The binder, an antibody Fv, covered a surface of the NrdH-redoxin from Rheinheimera made up of loops and adjoining helices. On this surface, exposed aromatic and aliphatic side chains lay among acidic residues and an arginine. Nothing was measured at the bench, and all structures and outcomes described here are computed predictions.

Target sequence: MSATPLVLYSTWGCHLCEEAQSLLTQQQLSFTVLDIVDDPVAFAKFRTSIPVLGAGFQYLYWPFDQESLRDFINEHSLQGK

Starting design: VH: EVQLVESGGGLVQPGGSLRLSCAASGFTDSSFRIHWVRQAPGKGLEWVASIAADRSKTSYADSVKGRFTISADTSKNTAYLQMNSLRAEDTAVYYCARRERTDDPEALFTFHYWGQGTLVTVSS VL: DIQMTQSPSSLSASVGDRVTITCRASQSDDAFFAWYQQKPGKAPKLLIYSASKLQSGVPSRFSGSRSGTDFTLTISSLQPEDFATYYCQQSYGRIITFGQGTKVEIK

Backbone model:
């Protein structure tokens, strides 16, 4: 099963982004953190909705928890085939 | 009690150099993005530079690119602005500023904390 | 190129007056806007963020609004401590721009 690259859209100082990162780490997911101030396209798209978890062109918007995160990951693992 | 304190301002001749410090205290985290904002006498505010919390990314206003370098020492909770090749138009009060950590993502792009400022005068 | 045009540059008003300050952005769809108050010899103080949201501890006589690329700061009933210079700010990613300021003076 191929893994879709995960990107956490965030910025520093964001408490909710820190909570989202903790959820990802607890599920032992591999991901990169993107600071939206450094990416004009991400900034325009997500500036009012961070944290956002991206998997290709699919997005999981906050709020999410362990269950909804797990469901999102499972859905995209199936689609990544 | 949270504070930002600038230091290192003074009188310098054109072409000279000066290093400003922004010491942060009372914050509970060691990760922060610091901005420098300046204000020429009788003029408005001008953003100058910023550095990301992990020091990996810096940004500069066009007016200072190539002459100013922002850096940080997270072990001292201090940011620095190295100013080289100073010009008369760099004369200003220099503030450091940062955001508050917050649950409101719409508040993340504004400056909640400011220092008192330090005056840089570039004059022959 | 993001530009901020703030008006008026100065105004004179009496205590109790309604005061309106406007900031126009050259483009605004994907940016954040804030308003700051600055008294002489002091650092700016945040009043309004995200165009219309009141910062904690700021009196409710301050309000902000947006219509397209026009952003407005309103003081509904001016108080003696409100005589100051006011700045708008736009933030778009790494790009941060301030208006030139509006000085509010006692009439």
């Amino acid at each position: 099963m191929s893994a879709t690259p995960l990107v956490l859209y965030s910025t520093w100082g964001c408490h909710l982004c820190e909570e989202a990162q903790s959820l990802l780490t607890q599920q032992q997911l591999s991901f990169t953190v993107l600071d939206i101030v450094d990416d004009p396209v991400a900034f325009a798209k997500f500036r009012t909705s961070i944290p956002v978890l991206g998997a290709g062109f699919q997005y999981l918007y906050w709020p999410f928890d362990q269950e909804s995160l797990r469901d999102f990951i499972n859905e995209h693992s199936l689609q990544g085939k | 009690e949270v504070q930002l304190v600038e230091s290192g301002g003074g009188l310098v001749q054109p072409g000279g150099s000066l290093r400003l410090s922004c010491a942060a205290s009372g914050f509970t985290d060691s990760s922060f993005r610091i901005h420098w904002v300046r204000q020429a006498p009788g003029k408005g505010l001008e953003w100058v530079a910023s550095i990301a919390a992990d020091r990996s990314k810096t940004s500069y206003a066009d007016s200072v690119k190539g002459r100013f370098t922002i850096s940080a020492d997270t072990s001292k909770n201090t940011a620095y602005l190295q100013m080289n090749s100073l010009r008369a138009e760099d004369t200003a009060v220099y503030y450091c500023a940062r955001r508050e950590r917050t649950d409101d993502p719409e508040a993340l792009f504004t400056f909640h904390y400011w220092g008192q400022g330090t005056l840089v005068t570039v004059s022959s | 190129d993001i530009q901020m045009t703030q008006s008026p540059s100065s105004l004179s008003a009496s205590v109790g007056d309604r005061v309106t300050i406007t900031c126009r952005a050259s483009q605004s769809d994907d940016a954040f806007f804030a308003w700051y108050q600055q008294k002489p010899g002091k650092a700016p103080k945040l009043l309004i963020y995200s165009a219309s949201k009141l910062q904690s501890g700021v009196p409710s006589r301050f309000s902000g609004s947006r219509s397209g690329t026009d952003f407005t700061l309103t003081i509904s009933s001016l108080q003696p401590e409100d005589f100051a210079t006011y700045y708008c700010q736009q933030s778009y990613g790494r790009i941060i721009t301030f208006g030139q300021g509006t000085k509010v003076e006692i009439k």

Numbering is sequential along each chain. Binder residues carry the prefix VH or VL, and unprefixed residues belong to the target. Each variant was built on and compared with the reference, the best design up to that point.

VL F32Y, in CDR-L1, was predicted to have a neutral influence on binding. The phenylalanine had rested against F43, R47 and T48, whereas the tyrosine kept only F43, and VL D30 lost its backbone hydrogen bond to R47. The added hydroxyl seemed to offer nothing, and the starting design remained the reference.

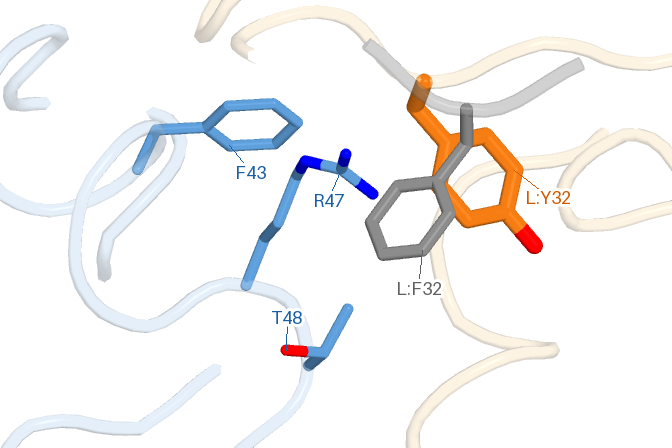
VL F32Y is shown with F43, R47 and T48, with the old side chain in gray, the new one in orange and target residues in blue. In every panel, a dashed line is a polar contact in that particular model; the text goes by what most predictions agree on, which may be fewer bonds.

Given VH A53S and VL S91Q/R94T, the binder was expected to bind no differently. VH position 53 lost a marginal contact with W12, and VL Q91 only grazed V37 and F43. In CDR-L3, threonine replaced the arginine's side-chain contact with V37 and salt bridge to D38 with a main-chain hydrogen bond to V37. CDR-L1 meanwhile exchanged hydrogen bonds to R47 for a salt bridge from VL D29. These changes may have cancelled, and none was retained.

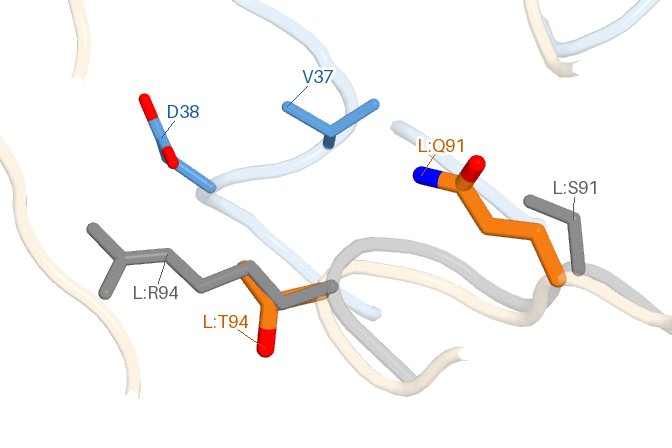
VL S91Q/R94T is shown with V37 and D38.

VH L108I/F109D with VL D30E weakened predicted binding, and the complex could no longer be placed reliably. In CDR-H3, VH L108 had lain against T11, G13 and C14, and VH F109 against T11, I36, V37 and F43, while VL D30 had contacted A44 and R47. A carboxylate in the phenylalanine's largely nonpolar site was a plausible cause, although the mutations were not separated. The set was discarded.

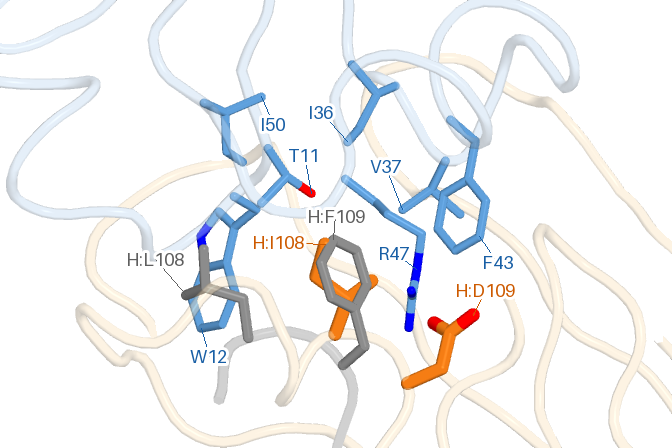
VH L108I/F109D is shown with T11, W12, I36, V37, F43, R47 and I50.

Variant VH F32P gave a computed gain in affinity and became the reference. The CDR-H1 phenylalanine had scarcely reached W12, but proline settled against it, and neighbouring VH R33 gained contact with V37. Proline restricts the backbone and its ring pairs well with aromatic faces, so it may have shaped the loop around the tryptophan.

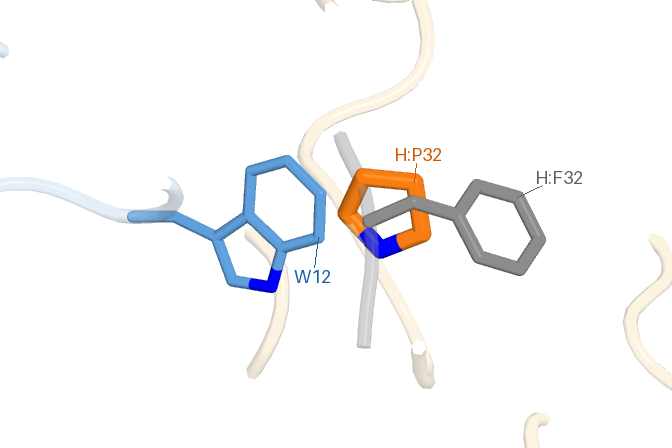
VH F32P is shown with W12.

With VL R94V, the design was modelled as a tighter binder than the reference, and the mutation was carried forward. Valine kept both the main-chain hydrogen bond and the side-chain contact with V37 but gave up the salt bridge to D38. No new contact accounted for the gain. An exposed ion pair may have been worth little here, with a compact nonpolar residue sufficing beside V37.

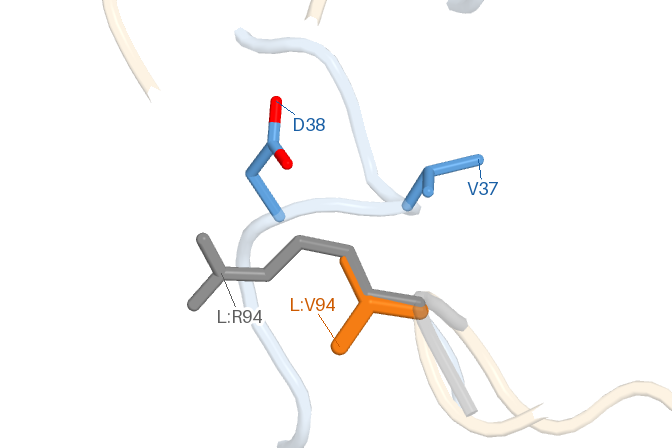
VL R94V is shown with V37 and D38.

VH I34E/T102G/D103Y was predicted to favor binding and became the reference. VH position 34 had no persistent target contact before or after. In CDR-H3, glycine preserved the threonine's main-chain hydrogen bonds to G13 and H15, while tyrosine traded the aspartate's hydrogen bond to H15 for packing against H15 and L16. VH P105 and VH E106 gained contacts with I50 and T48, respectively, although VH R99 let go of T11 and W12. Broader coverage of the helix by the aromatic ring may have helped, but no single mutation could be credited.

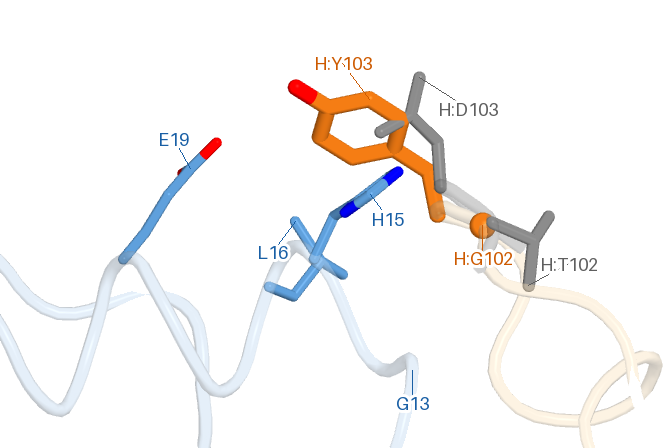
VH T102G/D103Y is shown with G13, H15, L16 and E19.

Given VH F27W/E100R/E106Y, the binder was expected to bind worse. The new tryptophan reached W12, VH position 100 still only skimmed that residue, and the tyrosine met T48 as the glutamate had. Despite new hydrogen bonds elsewhere, VH R33 lost its salt bridge to D35, VH P105 left I50, and VH F109 left T11. The added bulk may have displaced established contacts, and the reference was kept.

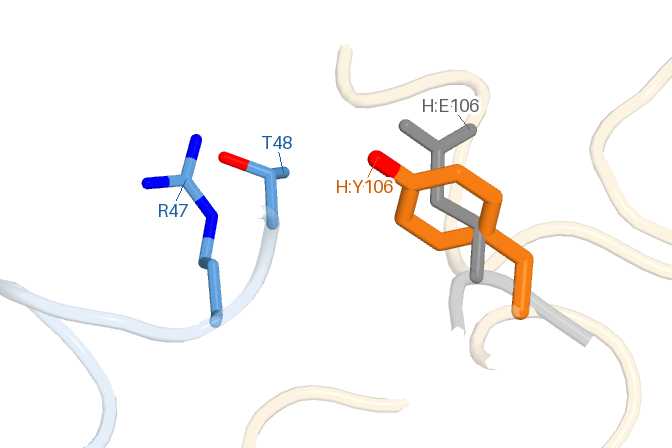
VH E106Y is shown with R47 and T48.

VH E100R alone had no appreciable effect on predicted binding and was not adopted. Both side chains stayed at the margin of W12, with the arginine also brushing G13. Charge seemed to matter little at this CDR-H3 position, which suggested that the preceding loss involved the other mutations.

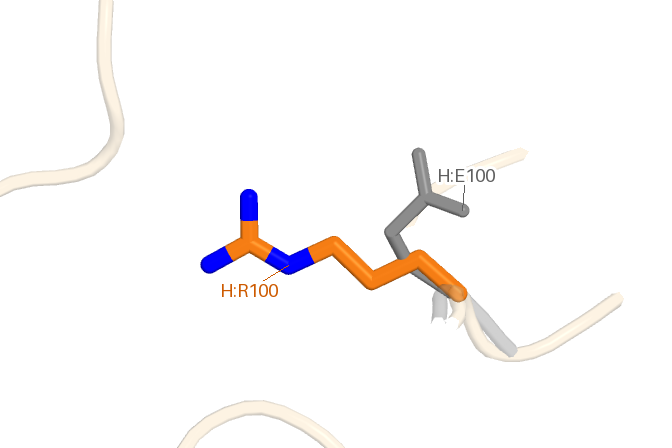
VH E100R is shown, with no target residue near enough to be drawn.

Variant VH R101D gave a large computed loss in affinity, left no reliable binding mode, and was rejected. The CDR-H3 arginine had stretched along W12, G13 and H15 and formed a salt bridge with E18. Aspartate is too short to cover that surface and would bring a like charge toward E18, so both length and charge probably mattered.

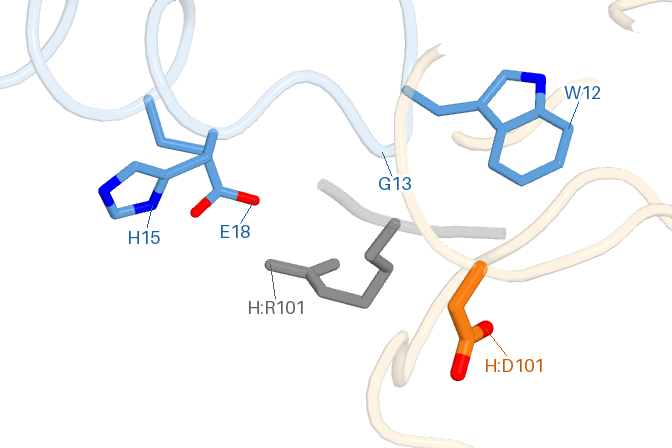
VH R101D is shown with W12, G13, H15 and E18.

With VL S91D, the design was modelled as about as tight a binder as the reference, which stayed in place. Serine and aspartate alike only grazed F43, while VL Y92 lost that residue and VL V94 shifted its packing from V37 to D38. This CDR-L3 position was apparently peripheral enough to tolerate a charge.

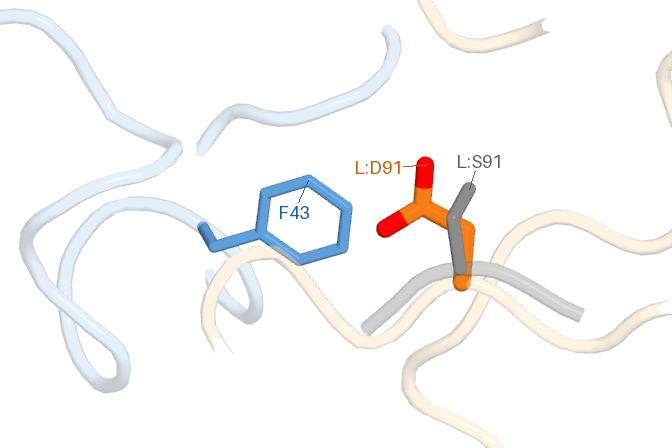
VL S91D is shown with F43.

VL A31G was predicted to be neutral for binding and was not retained. The alanine's backbone hydrogen bond to R47 gave way to faint contacts with F43 and R47, and VH E106 lost T48. However, VL D30 engaged R47 through a hydrogen bond and a salt bridge, suggesting that CDR-L1 could hold this arginine in several comparable ways.

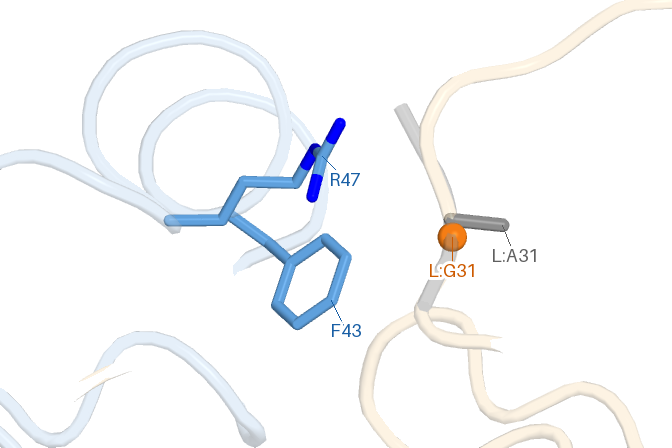
VL A31G is shown with F43 and R47.

Given VH A52G/G102Y/E106Y, the binder was expected to bind far worse. VH position 52 remained at the fringe of D38, and VH position 106 still met T48. VH Y102, however, lost the main-chain hydrogen bonds to G13 and H15, while VH R101 lost G13 and VH R33 lost its salt bridge to D35. Threonine and glycine had both supported the backbone pairing, so a large ring may have prevented close approach. That mutation was not isolated, and VH E106Y had also appeared in an earlier weakened variant. The set was dropped.

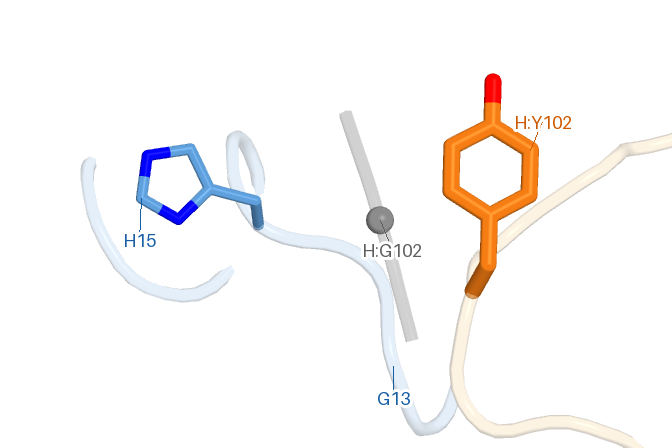
VH G102Y is shown with G13 and H15.

VL D30N left predicted binding essentially unchanged and was not adopted. Asparagine lay against A44 just as the similarly shaped aspartate had, so the negative charge appeared dispensable.

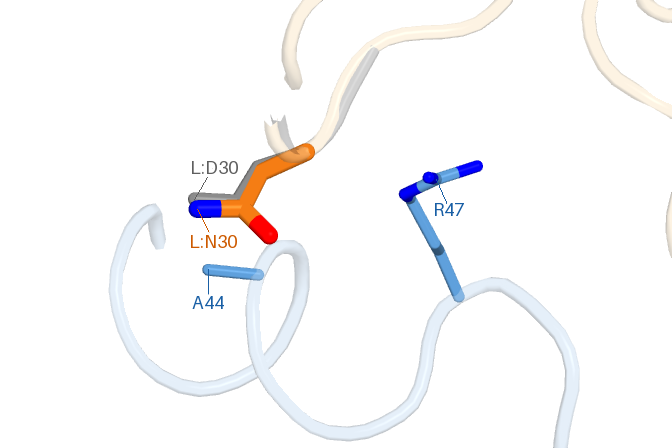
VL D30N is shown with A44 and R47.

Variant VH P32L gave a computed loss in affinity, and proline was retained. Leucine still contacted W12, and VH S31 joined it, but VH R101 lost its contact with the tryptophan. Since proline outperformed both phenylalanine and leucine, its compact shape or backbone constraint probably mattered more than hydrophobicity alone.

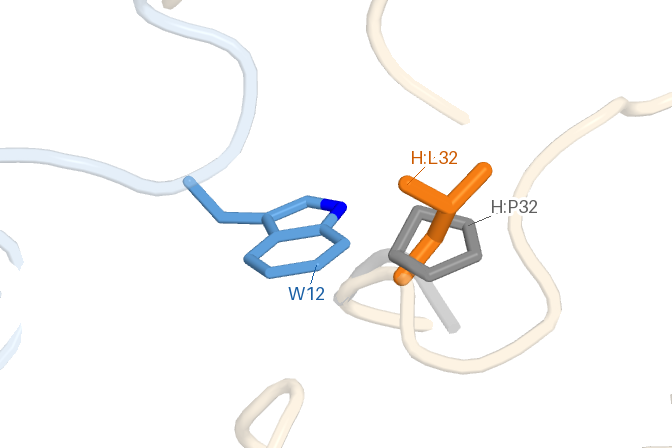
VH P32L is shown with W12.

With VH F109N, the design was modelled as a looser binder than the reference, which was kept. The phenylalanine's packing against T11, I36, V37 and F43 shrank to a glancing contact with V37, and VH L108 moved from G13 and C14 toward V37. A small polar side chain apparently could not fill this site, consistent with the earlier loss in the variant containing VH F109D.

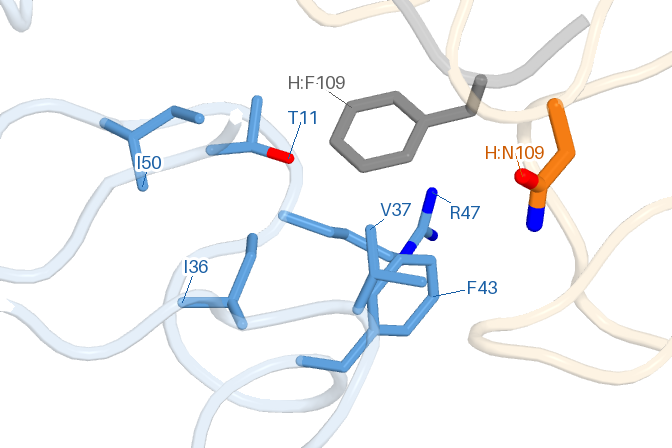
VH F109N is shown with T11, I36, V37, F43, R47 and I50.

The best design overall combined VH F32P/I34E/T102G/D103Y with VL R94V. It was predicted to bind far better than the starting design, with a confidently modelled interface.

Final design: VH: EVQLVESGGGLVQPGGSLRLSCAASGFTDSSPREHWVRQAPGKGLEWVASIAADRSKTSYADSVKGRFTISADTSKNTAYLQMNSLRAEDTAVYYCARRERGYDPEALFTFHYWGQGTLVTVSS VL: DIQMTQSPSSLSASVGDRVTITCRASQSDDAFFAWYQQKPGKAPKLLIYSASKLQSGVPSRFSGSRSGTDFTLTISSLQPEDFATYYCQQSYGVIITFGQGTKVEIK

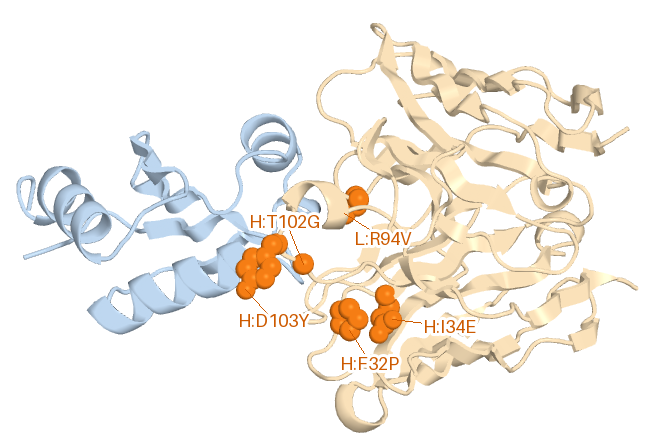
The final complex is shown with the target in pale blue, the binder in pale orange and the side chains that differ from the start as orange spheres.

Taken together, the predictions favored an interface carried largely by CDR-H3. It called for a long, positively charged side chain at VH 101 to reach E18, and a large nonpolar one at VH 109 against I36, V37 and F43, with leucine beside it at VH 108. The favored combination also included a small residue at VH 102, pairing its backbone with G13 and H15, and tyrosine at VH 103 over H15 and L16. Outside this loop, the predictions preferred proline at VH 32 against W12 and valine at VL 94 against V37, while VH R33 paired with D35 and D38. VH 100 and VL 30, 31, 32 and 91 tolerated the substitutions tested singly. The changes to avoid were an acidic residue at VH 101, a small polar one at VH 109, replacement of the VH 32 proline and, less certainly, bulk at VH 102 or VH 106.